The target is a bacterial DUF4268 domain-containing protein, possibly a single domain of it.

Target sequence: MDFRKRVARLAEKYKDRAENTEKERMTWISEVRRLYENIGEWFRELTDAGQMTIEYSPLQHIEHEEFSENIRIMELNLGGGPRIILEPTGTNIIGAFGKADLYFRGHREEKVLLLLIENEDKRLSWELWKSSDRRDRFPFTQDTFESLLNRWLDRWAEV

The site combines strand residues, including K99, L113, L115 and W129, with loops bearing I93, I94 and the stretch from K130 to R135. The binder is a 64-residue minibinder, so higher residue numbers always belong to the target.

Starting binder: SVEELIEYLIENMSNEQLDDLVYAILYNAFDHDEPLSPDEREMVIRINDYLLERGYAYFRRRFQ

In silico complex, binder last:
């Protein structure tokens, strides 16, 4: 193979890689926005009543800094006391489109994982992974999230 | 070698056990925010490819 043909093949190969990487980044940004919109909708009655607040803060430093302007940390304040942190941690992982940590503030060691998973029909969905036991994973829904929050309040809230 | 270990696991474990193994390796890496070791990465990729070819894999795309 002559040198010019080799260079052309390399250029096409790296162009394809760059395009795929950018597509994945845009998908991740879009899916995190959708996640935040869904959570906001789930708790709209509480936030309208002033019983919950949702705050967003910038990501300081993650594996790939280029995500930081478009991806934020979500913090839920429950009744003015307990706080729940949702922290996207990135897309450079094997087996999933991306992940986020979800935890009760002050108890990061008891975090659970949110994973963006590609299903058999090529659609993306969020899953809640609570432990190393494959059976301890669930679709991330209003019901599974509220169940988790109730458990955390039982453990760490003074009520 | 890791290749010999992978072949042994595939020959001696059920598809469910192999899927449990892949999940546990990934969960541990994600929970600690640590990359897989080269051996762990090869194991996860090869076992998941095997499960995909049999229509069993939970992770519905190749990791490569």

All structures and effects on binding here are computed from predicted interfaces, and none is measured. Each round alters the working design, the best binder so far.

## Round 1

L26→N + R60→E is predicted to impair binding severely. Position 26, in the binder's second helix, only grazes I94 either way. In the C-terminal loop, E60 keeps the packing on N119 and E120 and adds a backbone hydrogen bond, but sits close to E120's like charge. Repulsion or the loss of a hydrophobic helix residue could be responsible.

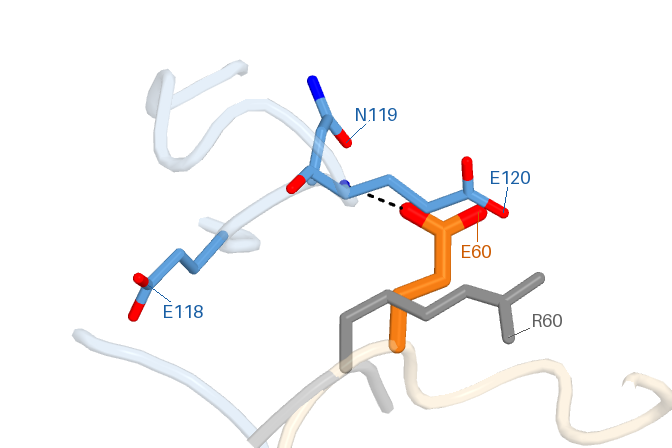
R60→E beside target E118, N119 and E120, with the old side chain gray, the new one orange and target residues blue. Each close-up shows one of several predicted models, with close polar atoms joined by dashes; some don't hold up in repeat predictions, and the text doesn't count them.

## Round 2

With A24→G + F59→Y, computed binding holds about level. Binder position 24 gives up only a faint touch on S132. The loop ring at 59 trades G95 and W129 for I117, perhaps an even exchange. The starting binder remains the working design.

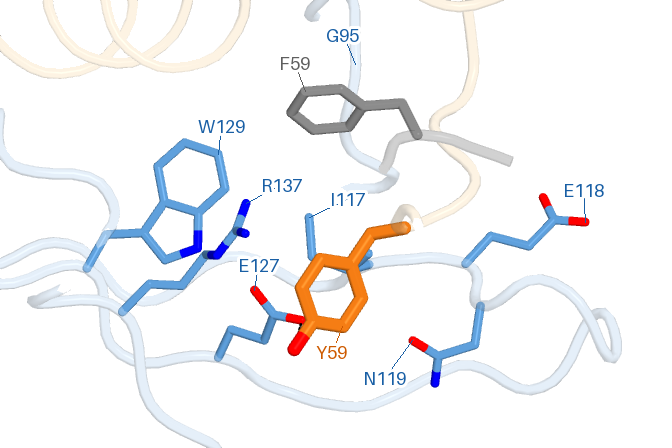
F59→Y with target G95, I117 and W129.

## Round 3

Y23→F + Y27→M makes the modelled interaction much weaker. Both positions lie in the second helix. Lacking a hydroxyl, F23 loses the hydrogen bond to the S131 backbone; it also leaves S132 and D133, though it reaches R137. M27 loses K130. The tyrosines may fit this partly polar loop better, but their contributions are not separated.

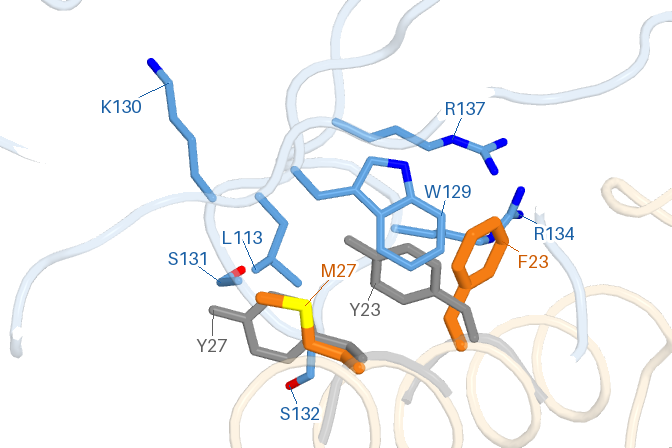
Y23→F + Y27→M with target W129, K130, S131, S132 and R134.

## Round 4

E16→D + R60→T leaves predicted binding about the same, and is not kept. The shorter acid in the second helix still pairs with R134 and adds a backbone hydrogen bond there, but loses R135. T60 packs on E120 and hydrogen-bonds to the E118 backbone, suggesting that position 60 need not be positive.

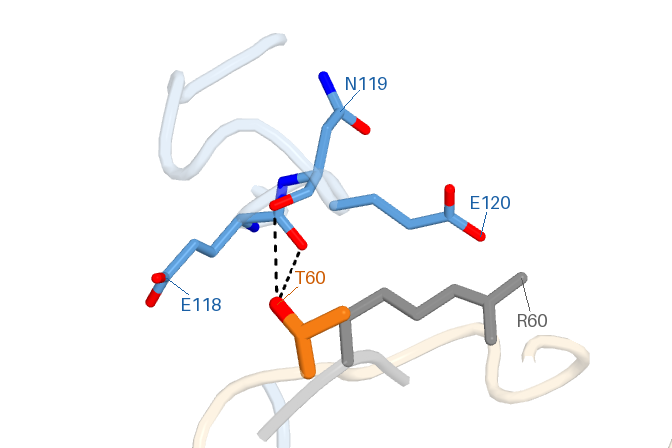
R60→T with target E118, N119 and E120.

## Round 5

Y27→R + F63→L is expected to hurt binding. R27 hydrogen-bonds to the backbones of W129 and S131, but packs only on L113 and S131, where the ring also covered W129, K130 and S132. Near the binder's C-terminus, L63 keeps I94 and loses G95. The new bonds may not repay the lost aromatic packing.

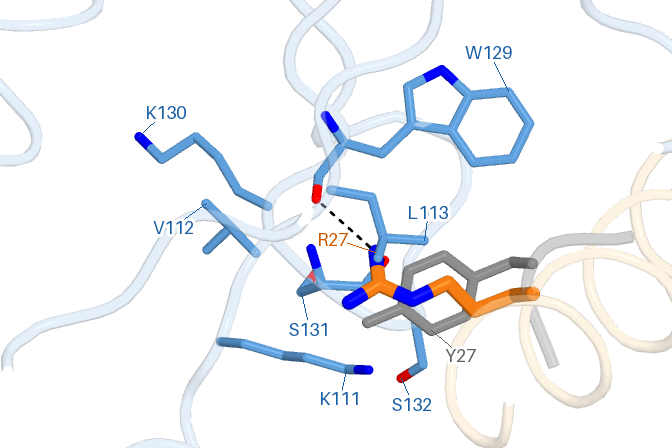
Y27→R with target L113, W129, S131 and S132.

## Round 6

Computed binding goes down with Y23→Q + R61→D. Q23 retains W129 and hydrogen-bonds to R137, but lets go of S131 through R134. In the binder's loop, D61 replaces packing on F97 and E118 with a negative charge near E118. Both changes are plausible costs.

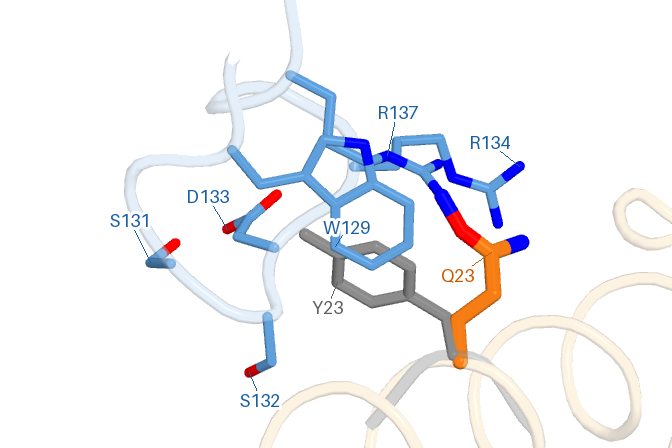
Y23→Q with target W129, S131, R134 and R137.

## Round 7

F30→H + L36→R is predicted to diminish binding sharply. F30, late in the second helix, rests on I93, K99, L115 and W129. Histidine gains I94 but loses W129, and its more polar ring probably suits this greasy patch less well. In the following loop, L36 brushed I94, whereas arginine finds no steady partner.

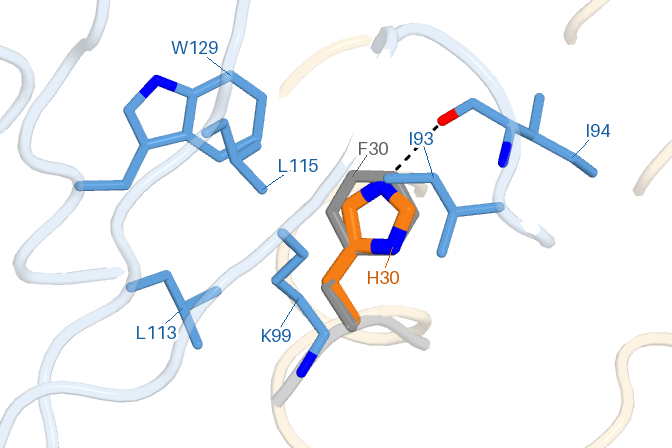
F30→H with target I93, I94, K99, L115 and W129.

## Round 8

The modelled interaction gets weaker with E16→Q + F30→V. Neutral Q16 forfeits the salt bridges to R134 and R135. V30 keeps K99 and L115 and picks up L113, but no longer reaches I93 or W129. Valine is hydrophobic, yet may be too small to span the patch.

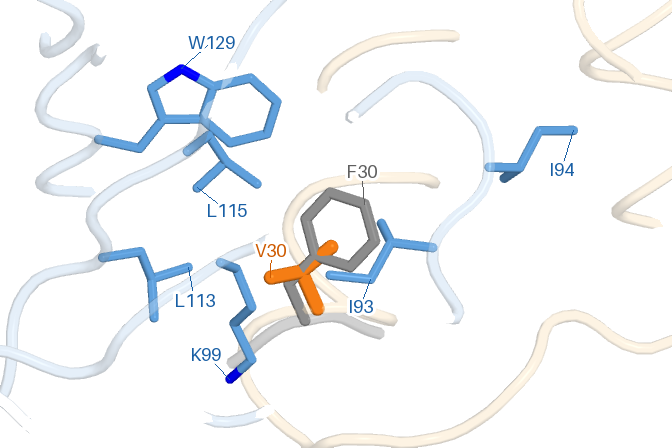
F30→V with target I93, K99, L113, L115 and W129.

## Round 9

E16→A + D31→P is predicted to impair binding heavily, and the complex can no longer be modelled with confidence. Alanine cannot form E16's salt bridges, and proline could distort the end of the helix, where the backbone of D31 bonded to K111. Without reliable contacts, both explanations are guesses.

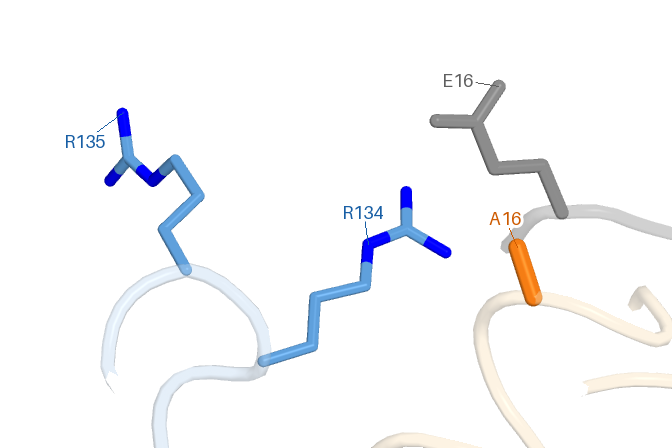
E16→A with target R134 and R135.

## Round 10

E16→K + R61→K has little effect on computed binding, and the working design stands. K16 swaps its salt bridges for a like charge near R134, while K61 keeps E118 and loses F97. The contacts do not explain this tolerance, but it suggests that the acid at 16 is dispensable.

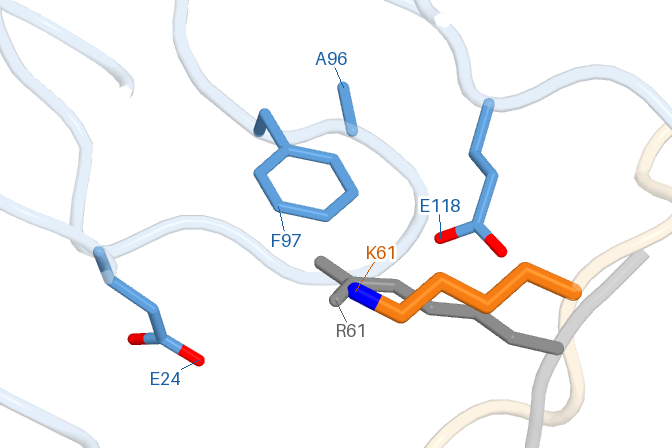
R61→K with target F97 and E118.

## Round 11

D31→A + R61→G is predicted to boost binding, and becomes the working design. A31 preserves the backbone hydrogen bond to K111, which needs no particular side chain. G61 gives up F97 and nearly all contact with E118, but the neighbouring binder residue R62 gains a salt bridge to target E24 and a backbone bond to G95. Glycine may let the loop settle differently, though alanine's preference for helices could also contribute.

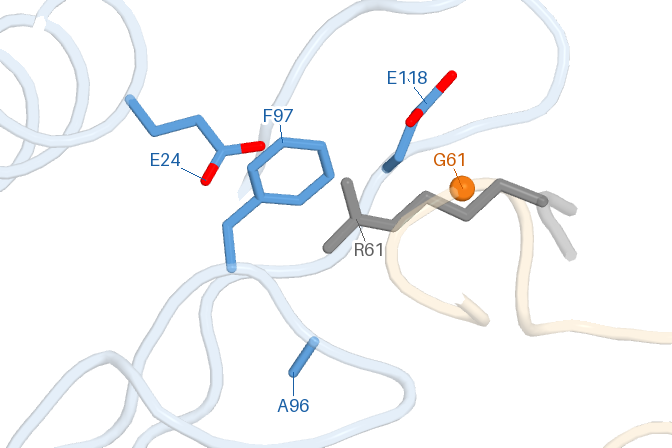
R61→G with target E24, A96, F97 and E118.

## Round 12

With R60→Y + F63→M, the modelled interaction gets stronger, and both changes carry forward. In the working design, R60 packed on E120 and formed a salt bridge with it. Tyrosine drops the bridge but lies against both N119 and E120, so broad packing may matter more than charge here. M63 keeps the contacts with I94 and G95.

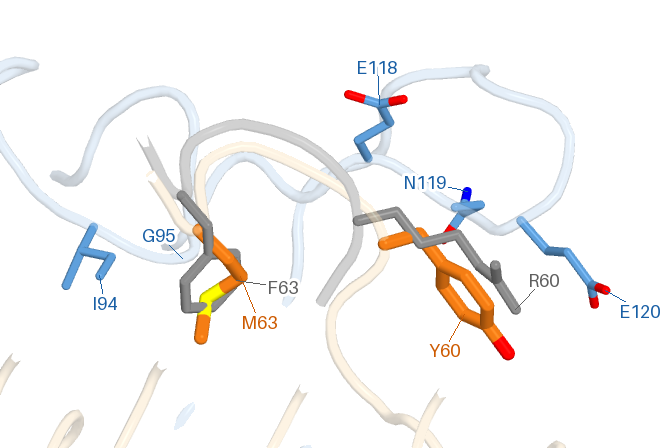
R60→Y + F63→M with target I94, G95, N119 and E120.

## Round 13

Computed binding goes up with D19→K + Y58→E, and the pair joins the working design. In the binder's loop, Y58 packed on R137, whereas glutamate forms salt bridges with both R134 and R137. In the helix, K19 still packs on R134 but turns a salt bridge into a like-charge approach. The new acid seems the likelier benefit, although neither change is tested alone.

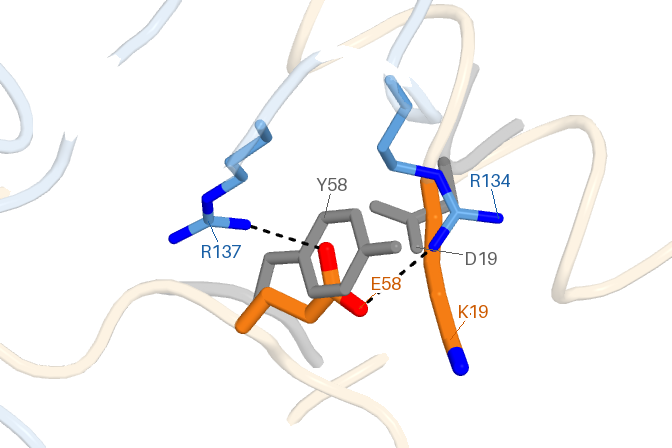
D19→K + Y58→E with target R134 and R137.

## Round 14

N28→D + D33→F is predicted to diminish binding. Binder position 28 loses only a glancing contact with S132. In the loop after the second helix, D33 bridged K99 and K111 despite the nearby D101; phenylalanine instead packs on T89 and K99. The two lysines probably favor an acid.

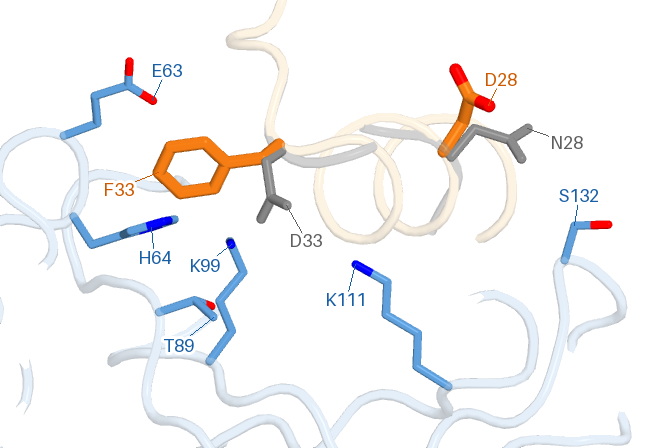
N28→D + D33→F with target T89, K99, K111 and S132.

## Round 15

F30→E + L36→V sends computed binding far down. E30 gains a salt bridge to K99 but abandons L115 and W129, and the shorter V36 slips almost off I94. Like the histidine and valine variants, this suggests that position 30 needs a large nonpolar side chain that reaches W129.

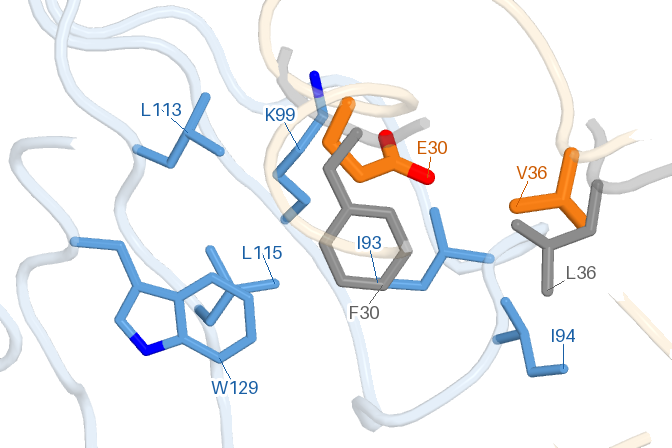
F30→E + L36→V with target I93, I94, K99, L115 and W129.

## Round 16

Y27→M + Y60→R is expected to hurt binding greatly. M27 holds L113, W129 and S131 but loses K130 and S132. R60 recovers its salt bridge to E120 while giving up N119. Both changes replace a broad ring with a flexible chain, which may cover these loops less well.

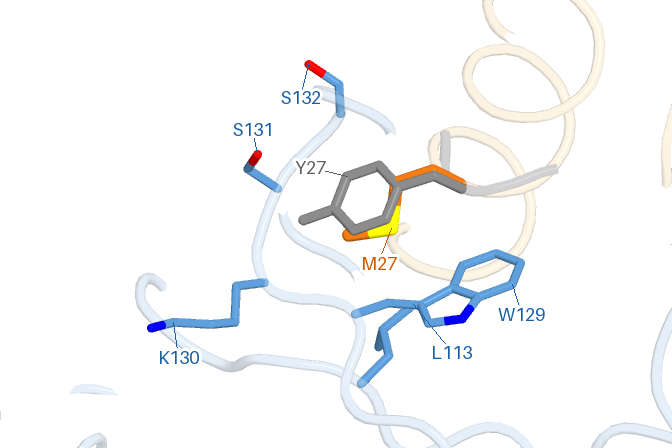
Y27→M with target L113, W129, K130, S131 and S132.

## Round 17

Y23→G + M63→E weakens the modelled interaction. Glycine removes the S131 hydrogen bond and the packing on W129 and S132 through R134, leaving just a trace of contact with R137. M63 was by now only skimming I94 and G95, and E63 makes no lasting contact, so the missing tyrosine is the likelier cause.

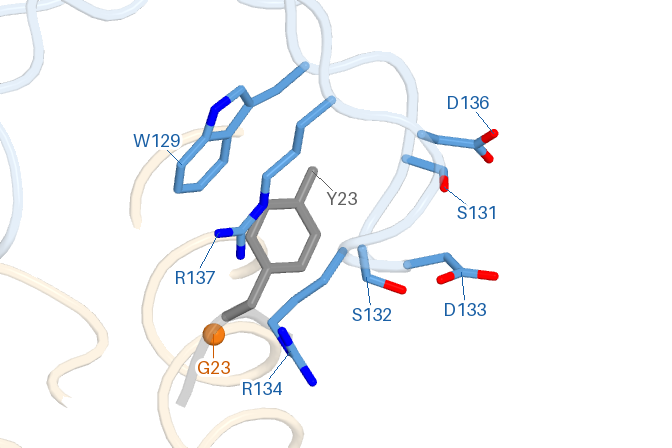
Y23→G with target W129, S131, R134 and R137.

## Round 18

Predicted binding falls steeply with Y23→F + Y60→R. F23 keeps all the tyrosine's packing partners but cannot bond to the S131 backbone, and R60 again trades N119 for a salt bridge. The hydroxyl may matter, but the glycine variant also lacked it and suffered less, so the change at 60 may share the cost.

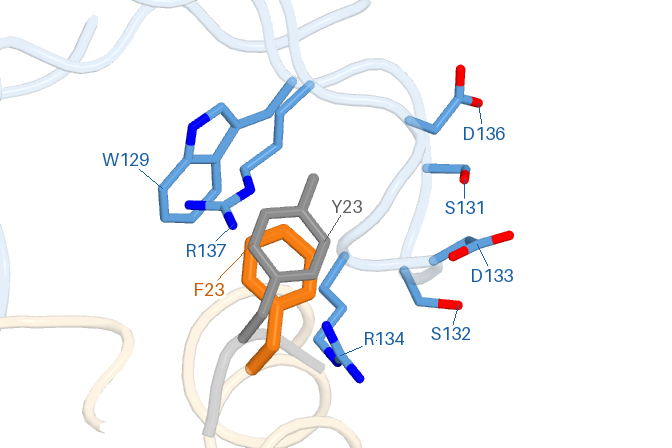
Y23→F with target W129, S131, S132, R134 and R137.

## Round 19

A24→P + L26→I is predicted to impair binding. Local contacts hardly change: binder P24 still grazes S132, and I26 packs on W129 as leucine did. Proline in mid-helix may strain the backbone, which could explain why binder D33 loses K111 and F59 loses R137.

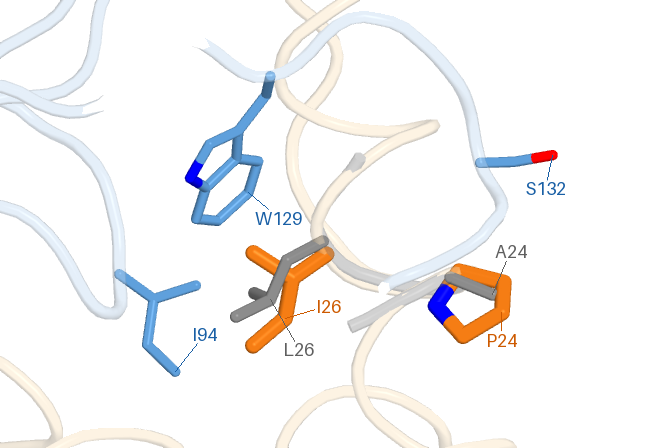
A24→P + L26→I with target I94, W129 and S132.

## What the target wants

The best design comes from round 13 and carries D19→K + D31→A + Y58→E + R60→Y + R61→G + F63→M. Its interface is confidently modelled, and its predicted binding is far stronger than the starting binder's.

Final binder: SVEELIEYLIENMSNEQLKDLVYAILYNAFAHDEPLSPDEREMVIRINDYLLERGYAEFYGRMQ

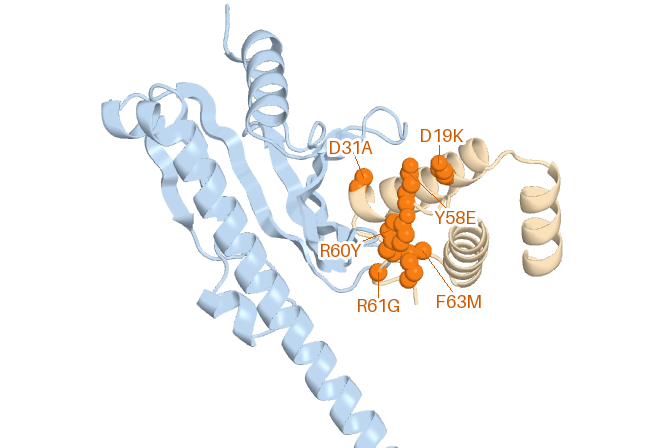
The final complex, with the target pale blue, the binder pale orange and side chains that differ from the start as orange spheres.

Changes always came in pairs, so preferences at single positions are inferences. The predictions favor three aromatic residues on the binder's second helix around target W129: Y23 bonding to the S131 backbone, Y27 spanning L113 and the adjoining loop, and F30 covering I93 and L115. Hydrophobic L26 and L36 support them at W129 and I94.

Around this core, the predictions favor acids at binder 33, facing K99 and K111, and at 58, facing R134 and R137. Charge at 16 and 19 appears less important. The C-terminal loop does best with tyrosine at 60 against N119 and E120, and glycine at 61 beside R62, which reaches target E24 and the backbone around G95.

They disfavor replacing the core rings with smaller or more polar side chains, putting acids next to target E118 or E120, and introducing proline into the second helix.